The target was a bacterial inorganic triphosphatase, an enzyme that hydrolyses inorganic triphosphate; the chain shown may be one domain of it. Every structure and every binding outcome described here came from a predictive model, and none was measured in a laboratory.

Target sequence: MGVEIERKFLVQGSAWKTLGEPVFFRQGYLSSQKERTVRVRIEGERAVITIKSKSVGATRGEWEYPIPVADAAELLDGLCEQPLIEKYRRKIAVGAHVWEVDEFLGANAGLVVAEIELGAEDEAFDQPDWVSDEVTDDARYYNSNLIRHPYCNW

Starting binder, 87 residues: GSDSYKAFKALLQAFLNALDYPEFIVNEEDQQEFIRKFVRFLIKYRRIEKNGDDDAKKKFKDDMAELEKFFARAKKKKEEEEKKKKQ

This is the structural model for those sequences.
């Protein structure tokens, strides 16, 4: 229960590179537009397909199902909208919170974004030295926008 | 090519619409199996479109027609249930 609040930051320095284990993410969309999205993502040695839709009848849903990695790879290579998003994700514990630090590759190379999930908007959290400017409300950093307007074209 | 991609998008949309009908996915295990079968069907479609001979393409066209009938029956059942609720 509760409202999930995410805040997004840029990073600085190199200290974060030795924190947490990097996991390779490779993701794309079978459908990225309209009221319903279908995303395929490989996360290290597992893969999932995620469907998000607007409310229909009883609930607005997010459905996530594991699929074989080989199937995900074929979908990403042959059927997903291009370009794909590729990145390394590190989960880094800082105090009572876990930061997700995404180091982007390919057309978004050079971009590193850290996210933290909070239980309330005013929840206090420690900002480690490698966290810099907050970009929570900057739409350029949304994954959907990084596909359409990648960092290399900023 | 692009006609094949348009057919793929139409099939994907039909599949997503079927998820709105609870009688086809009543528990998590059935949902997972339905998703896996659909993913395998998409991959089969792509392989036949790229590499299939005329016989394989014809068989796949028949499989597509059967899947469309399945979705059409699902849509009809939902419309009939909504009429009963309004009465």
């Amino acid at each position: 229960m509760g409202v999930e609040i995410e805040r997004k930051f840029l990073v600085q320095g190199s200290a974060w590179k030795t924190l947490g284990e990097p996991v390779f993410f490779r993701q794309g969309y079978l459908s990225s537009q309209k009221e319903r999205t279908v995303r395929v993502r490989i996360e290290g040695e597992r893969a999932v397909i995620t469907i998000k839709s607007k409310s229909v009848g009883a609930t607005r849903g997010e459905w996530e199902y594991p699929i074989p990695v080989a199937d995900a790879a074929e979908l990403l290579d042959g059927l997903c909208e291009q370009p794909l998003i590729e990145k390394y994700r590190r989960k880094i514990a800082v105090g009572a919170h876990v930061w997700e630090v995404d180091e982007f590759l390919g057309a978004n190379a050079g971009l590193v974004v850290a996210e933290i999930e909070l239980g309330a908007e005013d929840e206090a959290f420690d900002q480690p030295d490698w966290v810099s400017d907050e970009v929570t409300d900057d739409a350029r950093y949304y994954n959907s926008n990084l596909i359409r307007h990648p960092y290399c074209n900023w | 090519g692009s006609d094949s991609y348009k057919a793929f998008k139409a099939l994907l949309q039909a599949f997503l619409n079927a998820l709105d009908y609870p009688e086809f996915i009543v528990n998590e295990e059935d949902q997972q199996e339905f998703i896996r079968k659909f993913v395998r069907f998409l991959i089969k479609y792509r392989r036949i479109e790229k590499n299939g001979d005329d016989d394989a393409k014809k068989k796949f066209k028949d499989d597509m027609a059967e899947l469309e009938k399945f979705f059409a029956r699902a849509k009809k059942k939902k419309e009939e249930e909504e009429k009963k609720k309004k009465q």

The starting binder was built from three helices, and in the predicted complex the first two faced the target. On helix 1, Phe8, Leu12, Phe15, Leu16 and Leu19 met the target's Leu79, Leu30, Ile51, Arg36 and Val38, while Lys9 paired with Glu81 and Asp20 with Arg36. Helix 2 reached from the target's Tyr65, touched by the binder's Gln31, Gln32 and Ile35, to a helical patch of Asp71, Glu74, Leu75, Gly78 and Leu79. There Val39, Leu42, Ile43 and Arg46 packed, and Arg47 formed a salt bridge with Glu74. Helix 3 made no steady contact. This design was the first running best.

The first mutant carried four swaps: asparagine in place of Leu16, lysine in place of Gln32, and alanine in place of both Arg47 and Lys84. Leu16 had packed on the target's Arg36 and Val38 and given Arg36 a backbone hydrogen bond. Gln32 had packed on Tyr65, Arg47 had paired with Glu74, and Lys84, on helix 3, had touched nothing steadily. Computed binding went down, so the starting design remained the running best. The model could not place this mutant dependably, so its contacts cannot be read. Alanine's lack of charge at 47 may have contributed, but the four swaps cannot be separated.

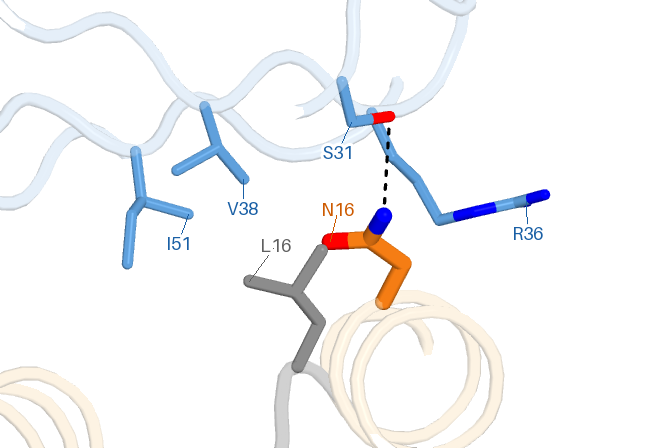
Asparagine in place of Leu16, near target Ser31, Arg36, Val38 and Ile51; old side chain gray, new one orange, target residues blue. Dashes in these pictures mark polar contacts in a single prediction; a bond that most other predictions lack is treated as absent in the text.

The next mutant had one swap, tryptophan in place of Asn17, a helix 1 residue that had hydrogen-bonded to the target's Arg36. Computed binding held about level, and the running best stayed as it was. Trp17 only grazed Arg36, while Arg40 on helix 2 gained a salt bridge with Asp71. That new charge pair may have offset the lost polar contact.

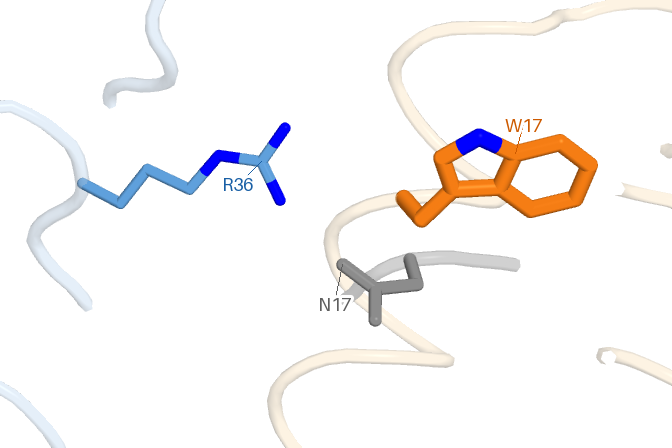
Tryptophan in place of Asn17, beside target Arg36.

Glutamine in place of Leu16 was tried alone on the same starting design. Leu16 had packed on the target's Arg36 and Val38, with its backbone hydrogen-bonded to Arg36. The modelled interface neither improved nor deteriorated noticeably, and the swap was not carried forward. Gln16 kept the backbone bond and added a hydrogen bond to Ser31, but Asn17 lost its bond to Arg36. One polar contact seems to have been traded for another.

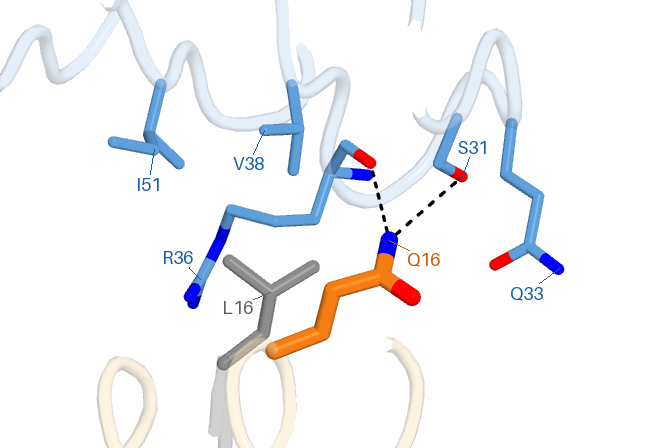
Glutamine in place of Leu16, with target Ser31, Gln33, Arg36, Val38 and Ile51.

Glutamate in place of the same Leu16 followed, again alone. Predicted binding was essentially unchanged, leaving the running best where it was. Glu16 hydrogen-bonded to Ser31, kept the backbone bond to Arg36 and still packed on that residue; Leu42 also reached Leu30. Against this, the packing on Val38 and Asn17's bond to Arg36 were gone. A negative charge suits a neighboring arginine, but the losses may have cancelled the benefit.

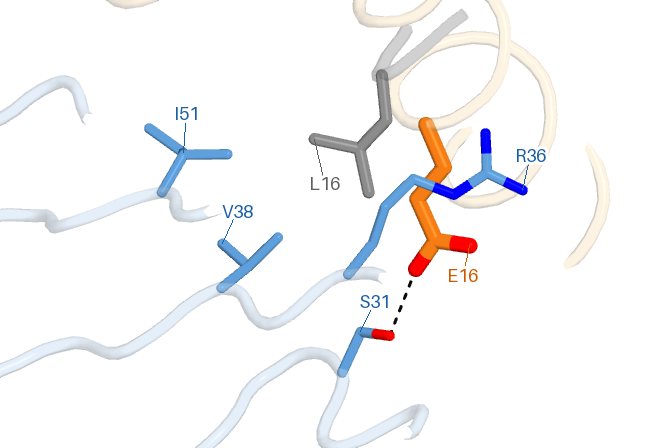
Glutamate in place of Leu16, with target Ser31, Arg36, Val38 and Ile51.

Another mutant combined isoleucine in place of Leu16 with alanine in place of Phe15, Ile35 and Val39. Phe15 had packed on the target's Ile51, Leu16 on Arg36 and Val38, Ile35 on Tyr65, and Val39 on Asp71. The swaps were predicted to impair binding, and none was kept. No reliable placement emerged. Three cuts to alanine removed much nonpolar surface at once, which may be why, though no single cut can be blamed.

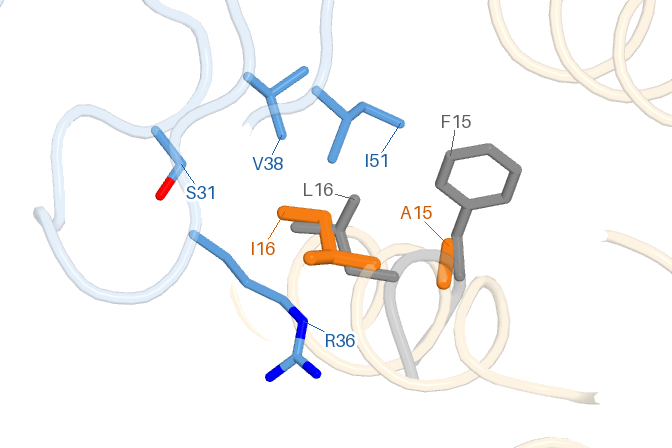
Isoleucine in place of Leu16 and alanine in place of Phe15, with target Ser31, Arg36, Val38 and Ile51.

The following mutant put leucine in place of Pro22, alanine in place of Glu23 and lysine in place of Gln31. Pro22 and Glu23, late in helix 1, had made no steady contact; Gln31, on helix 2, had packed on and hydrogen-bonded to the target's Tyr65. The modelled interface improved, and this mutant became the running best. Ala23 now packed on Trp63, and Lys31 still packed on Tyr65. Glu28 gained a hydrogen bond to Tyr65, and Arg40 a salt bridge with Asp71. Small, nonpolar alanine plausibly suited Trp63 better than charged glutamate, but the three swaps share the credit.

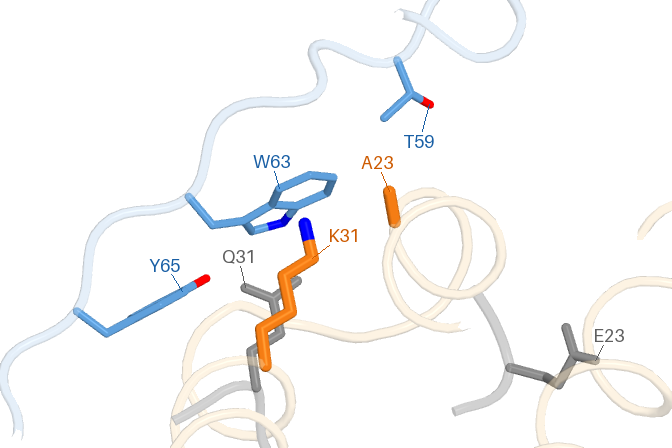
Lysine in place of Gln31 and alanine in place of Glu23, near target Thr59, Trp63 and Tyr65.

On this new background came tryptophan in place of Phe15, leucine in place of Glu28 and phenylalanine in place of Lys31. Phe15 had packed on the target's Ile51, Glu28 had hydrogen-bonded to Tyr65, and Lys31 had packed on Tyr65. Computed binding went down, and the running best stood. Phe31 packed on both Trp63 and Tyr65, yet Trp15 found no steady partner and Leu28 scarcely met Tyr65. Leucine's side chain cannot hydrogen-bond, which may explain part of the loss.

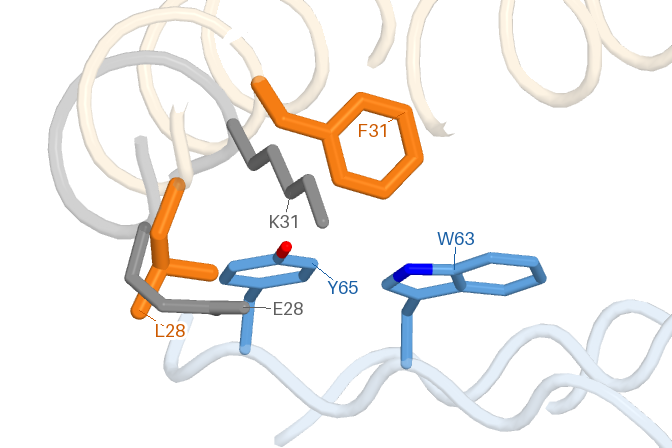
Phenylalanine in place of Lys31 and leucine in place of Glu28, around target Trp63 and Tyr65.

Four swaps came next: glutamate in place of Leu12, proline in place of Lys31, methionine in place of Gln32 and arginine in place of Lys57. Leu12 had packed on the target's Leu30 and Ser31, Lys31 and Gln32 on Tyr65, and Lys57, on helix 3, on nothing. The set was expected to hurt binding and was dropped. Pro31 and Met32 still packed on Tyr65, Met32 also on Pro66, but Glu12 hardly met Leu30 and Glu28 lost its bond to Tyr65. A charged glutamate is a poor match for Leu30, a likely contributor.

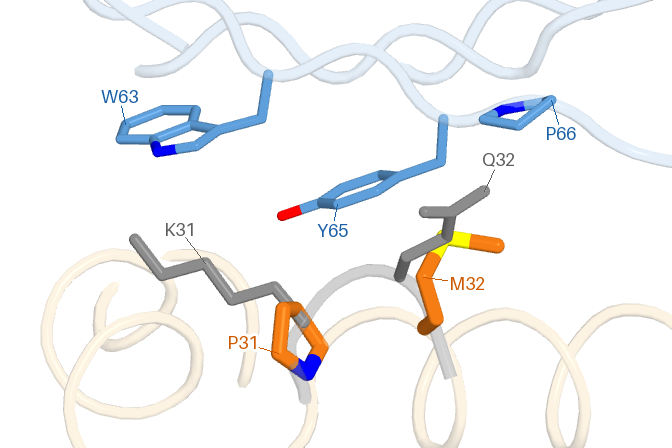
Methionine in place of Gln32 and proline in place of Lys31, near target Trp63, Tyr65 and Pro66.

A further mutant had valine in place of Leu16, glycine in place of Asn17, arginine in place of Val39 and glutamate in place of Arg47. Leu16 had packed on the target's Arg36 and Val38, Asn17 had hydrogen-bonded to Arg36, Val39 had packed on Asp71 and Leu75, and Arg47 had paired with Glu74. Computed binding fell sharply, and the running best was unchanged. The mutant had no trustworthy placement. Glutamate at 47 would set like charge near Glu74, a plausible part of the harm.

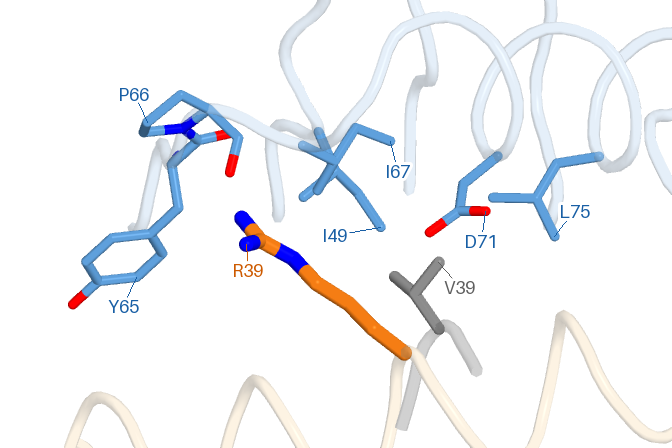
Arginine in place of Val39, laid onto the earlier design's pose, with target Ile49, Tyr65, Pro66, Ile67, Asp71 and Leu75.

Leucine then stood in place of Phe24, Val39 and Arg46, with tyrosine in place of Leu42. Phe24 had made no steady contact. Val39 had packed on the target's Asp71 and Leu75, Leu42 on Leu75, and Arg46 on Leu79, with its side chain hydrogen-bonded to the backbone of Gly78. The modelled interface deteriorated badly, so nothing carried over. The binder could not be placed with confidence. Leucine cannot replace arginine's hydrogen bond, one possible factor among four swaps.

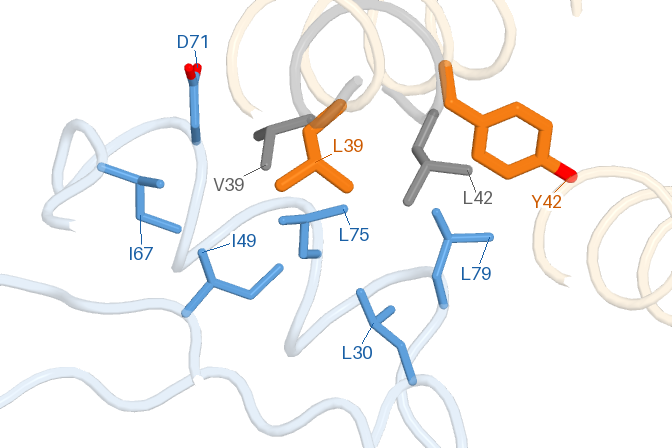
Leucine in place of Val39 and tyrosine in place of Leu42, with target Leu30, Ile49, Ile67, Asp71, Leu75 and Leu79.

Valine in place of Ala23, leucine in place of Ile35, lysine in place of Val39 and tryptophan in place of Ile43 formed the next set. On the target, Ala23 had packed on Trp63, Ile35 on Tyr65, Val39 on Asp71 and Leu75, and Ile43 on Asp71, Glu74 and Leu75. The swaps were predicted to impair binding severely, and the running best held. Again no dependable contacts could be read. Tryptophan's bulk at 43 may have been hard to accommodate, but the combination leaves this open.

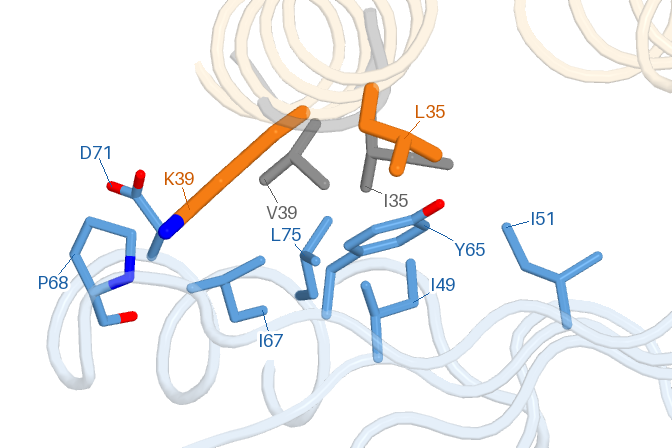
Leucine in place of Ile35 and lysine in place of Val39, laid onto the earlier design's pose, with target Ile49, Ile51, Tyr65, Ile67, Pro68, Asp71 and Leu75.

Another mutant placed arginine at Leu12, glutamate at Asn17, alanine at Leu19 and lysine at Arg40. Leu12 had packed on the target's Leu30 and Ser31, Asn17 had bonded to Arg36, Leu19 had packed on Ile51 and Trp63, and Arg40 had paired with Asp71. Computed binding stayed about the same, and the running best was retained. All four new residues had weak contacts or none, but Leu16 gained Ser31, Leu22 gained Trp63 and Leu42 gained Leu30. These nonpolar neighbors may have compensated.

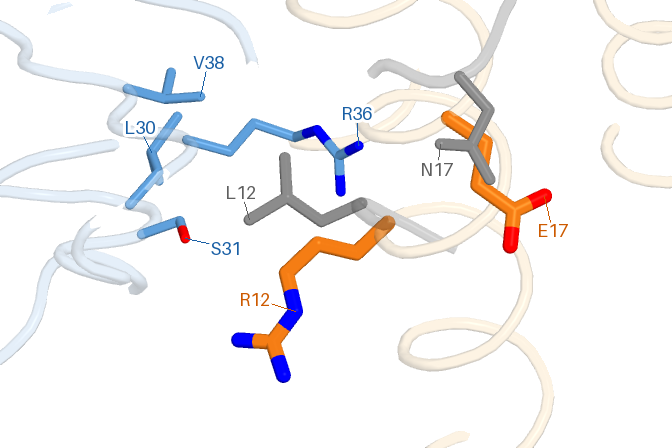
Arginine in place of Leu12 and glutamate in place of Asn17, near target Leu30, Ser31, Arg36 and Val38.

Methionine in place of Phe8, phenylalanine in place of Leu12, histidine in place of Phe24 and tyrosine in place of Arg46 were then combined. Phe8 had packed on the target's Leu79, Leu12 on Leu30 and Ser31, and Arg46 on Leu79 while bonding to Gly78's backbone; Phe24 had been idle. Binding was predicted to weaken, and the swaps were set aside. Phe12 kept its contacts and Tyr46 packed on Gly78 and Leu79, but Met8 lost Leu79 and Glu28 lost Tyr65. The missing arginine hydrogen bond at 46 may have mattered too.

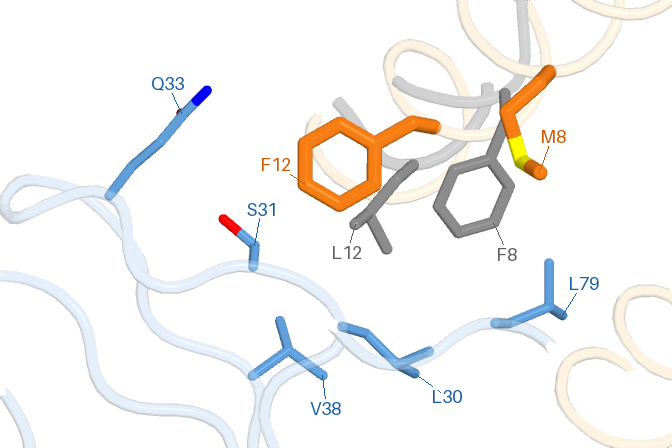
Phenylalanine in place of Leu12 and methionine in place of Phe8, with target Leu30, Ser31, Gln33, Val38 and Leu79.

The next trio was leucine in place of Phe15, valine in place of Leu19 and asparagine in place of Gln32. Phe15 had packed on the target's Ile51, Leu19 on Ile51 and Trp63, and Gln32 on Tyr65. The modelled interface deteriorated, leaving the running best in place. Leu15 and Asn32 had no steady contact, Val19 only skimmed Ile51, and Glu28's bond to Tyr65 disappeared. Asparagine is shorter than glutamine, which may explain the lost reach at 32.

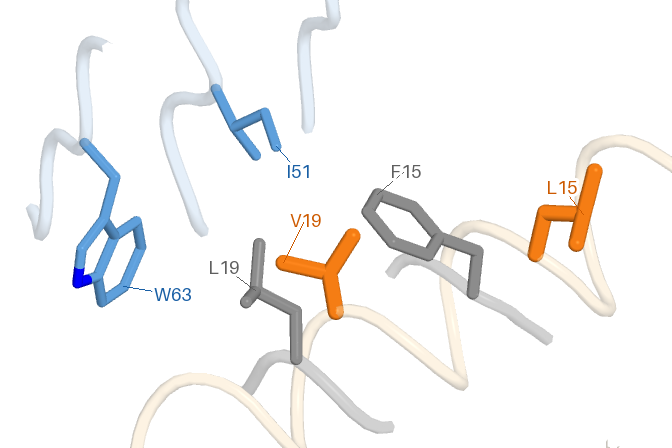
Valine in place of Leu19 and leucine in place of Phe15, beside target Ile51 and Trp63.

Valine in place of Ile35 was tested alone. Ile35, on helix 2, had packed on the target's Tyr65. Computed binding went up, and the mutant became the running best. Val35 packed on Ile51 as well as Tyr65; Leu16 gained Ser31, Leu19 gained Val38 and Leu22 gained Trp63, while Leu12 let go of Leu30 and Ser31. The smaller side chain may have let its neighbors settle differently.

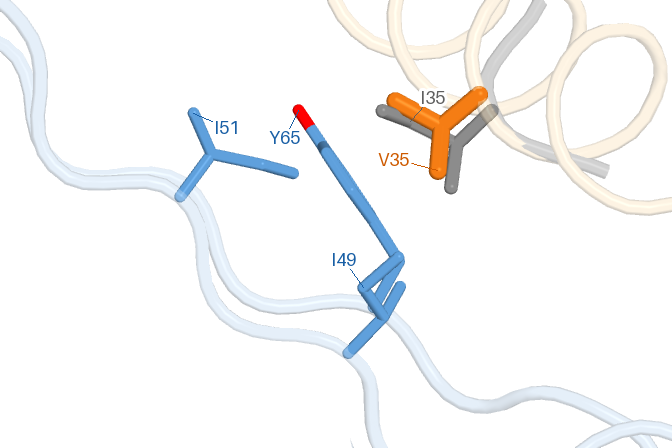
Valine in place of Ile35, with target Ile49, Ile51 and Tyr65.

Proline in place of Leu19, alanine in place of Val35 and phenylalanine in place of Leu42 followed. Leu19 had packed on the target's Val38 and Ile51, Val35 on Ile51 and Tyr65, and Leu42 on Leu75 and Leu79. The set was expected to hurt binding greatly, and the running best did not change. No reliable placement was found. Proline commonly disrupts helices, a plausible but unisolated cause.

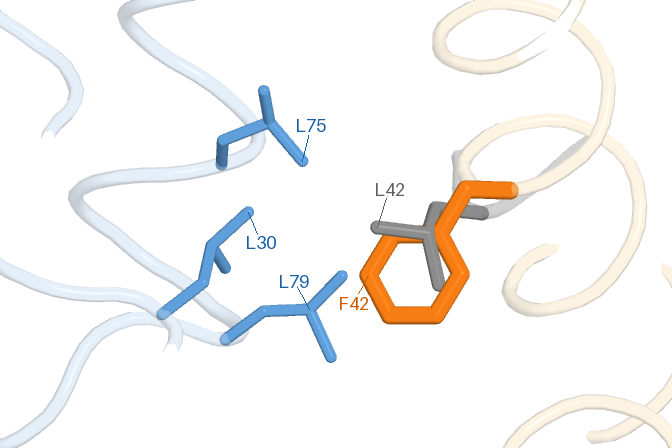
Phenylalanine in place of Leu42, near target Leu30, Leu75 and Leu79.

A further mutant carried valine in place of Phe15, asparagine in place of Leu16, alanine in place of Leu19 and glutamate in place of Gln32. Phe15 had lacked a steady contact. Leu16 had packed on the target's Ser31 and Val38 with a backbone bond to Arg36, Leu19 on Val38 and Ile51, and Gln32 on Tyr65. The modelled interface improved, and this became the running best. The binder shifted on the target: Val15 packed on Leu30 and Val38, Asn16 on Arg36, Ala19 on Ser53 and Glu32 on Tyr65. Ala18 gained Ile51 and Tyr45 gained Leu79, while Phe8, Asn17 and Asp20 lost their contacts. Smaller side chains at 15 and 19 may have permitted the shift, though the swaps were not separated.

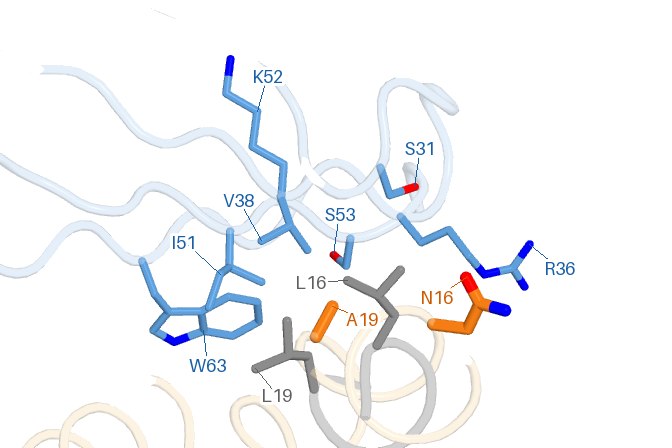
Asparagine in place of Leu16 and alanine in place of Leu19, with target Ser31, Arg36, Val38, Ile51, Lys52, Ser53 and Trp63.

That mutant was the overall best, with a confidently modelled interface and predicted binding far better than the start.

Final binder: GSDSYKAFKALLQAVNNAADYLAFIVNEEDKEEFVRKFVRFLIKYRRIEKNGDDDAKKKFKDDMAELEKFFARAKKKKEEEEKKKKQ

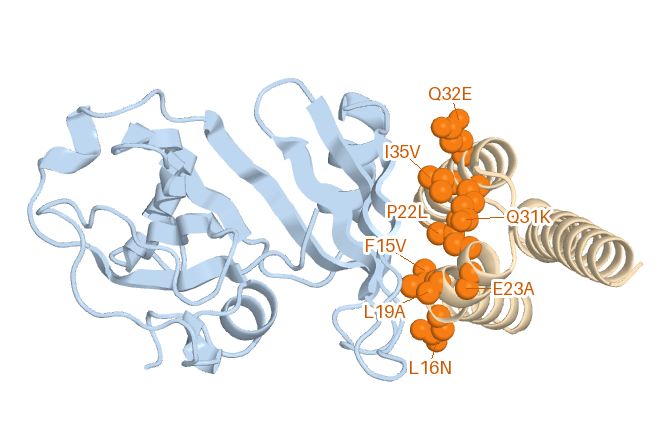
The whole final complex, target pale blue and binder pale orange, with side chains that differ from the start as orange spheres.

What this target wanted, by these predictions, was a largely nonpolar helix 2 edged with charge. Val39, Leu42 and Ile43 served the patch around Asp71, Glu74 and Leu75, and every mutant that altered any of them lost its dependable placement, always alongside other swaps. Arg47 opposite Glu74 and Arg46 near Gly78 and Leu79 were also best left alone; the predictions favored neither removing nor reversing the charge at 47. Arg40 paired with Asp71, though lysine was tolerated there in company. At 35, beside Tyr65, valine was favored on its own evidence, while sets with alanine or leucine fared worse. Glu28 and Glu32 also suited Tyr65.

Helix 1 wanted modest side chains: valine at 15, alanine at 19 and 23, and leucine at 22, facing Leu30, Val38, Ile51, Ser53 and Trp63. Larger residues at 15, and valine or proline at 19, appeared only in sets that did worse. Position 16, near Arg36, accepted polar residues, but asparagine there featured in both a poor set and the best one, so its value depended on its surroundings or its companions. The predictions favored keeping the helix 2 core intact and adjusting the size of helix 1 side chains around it.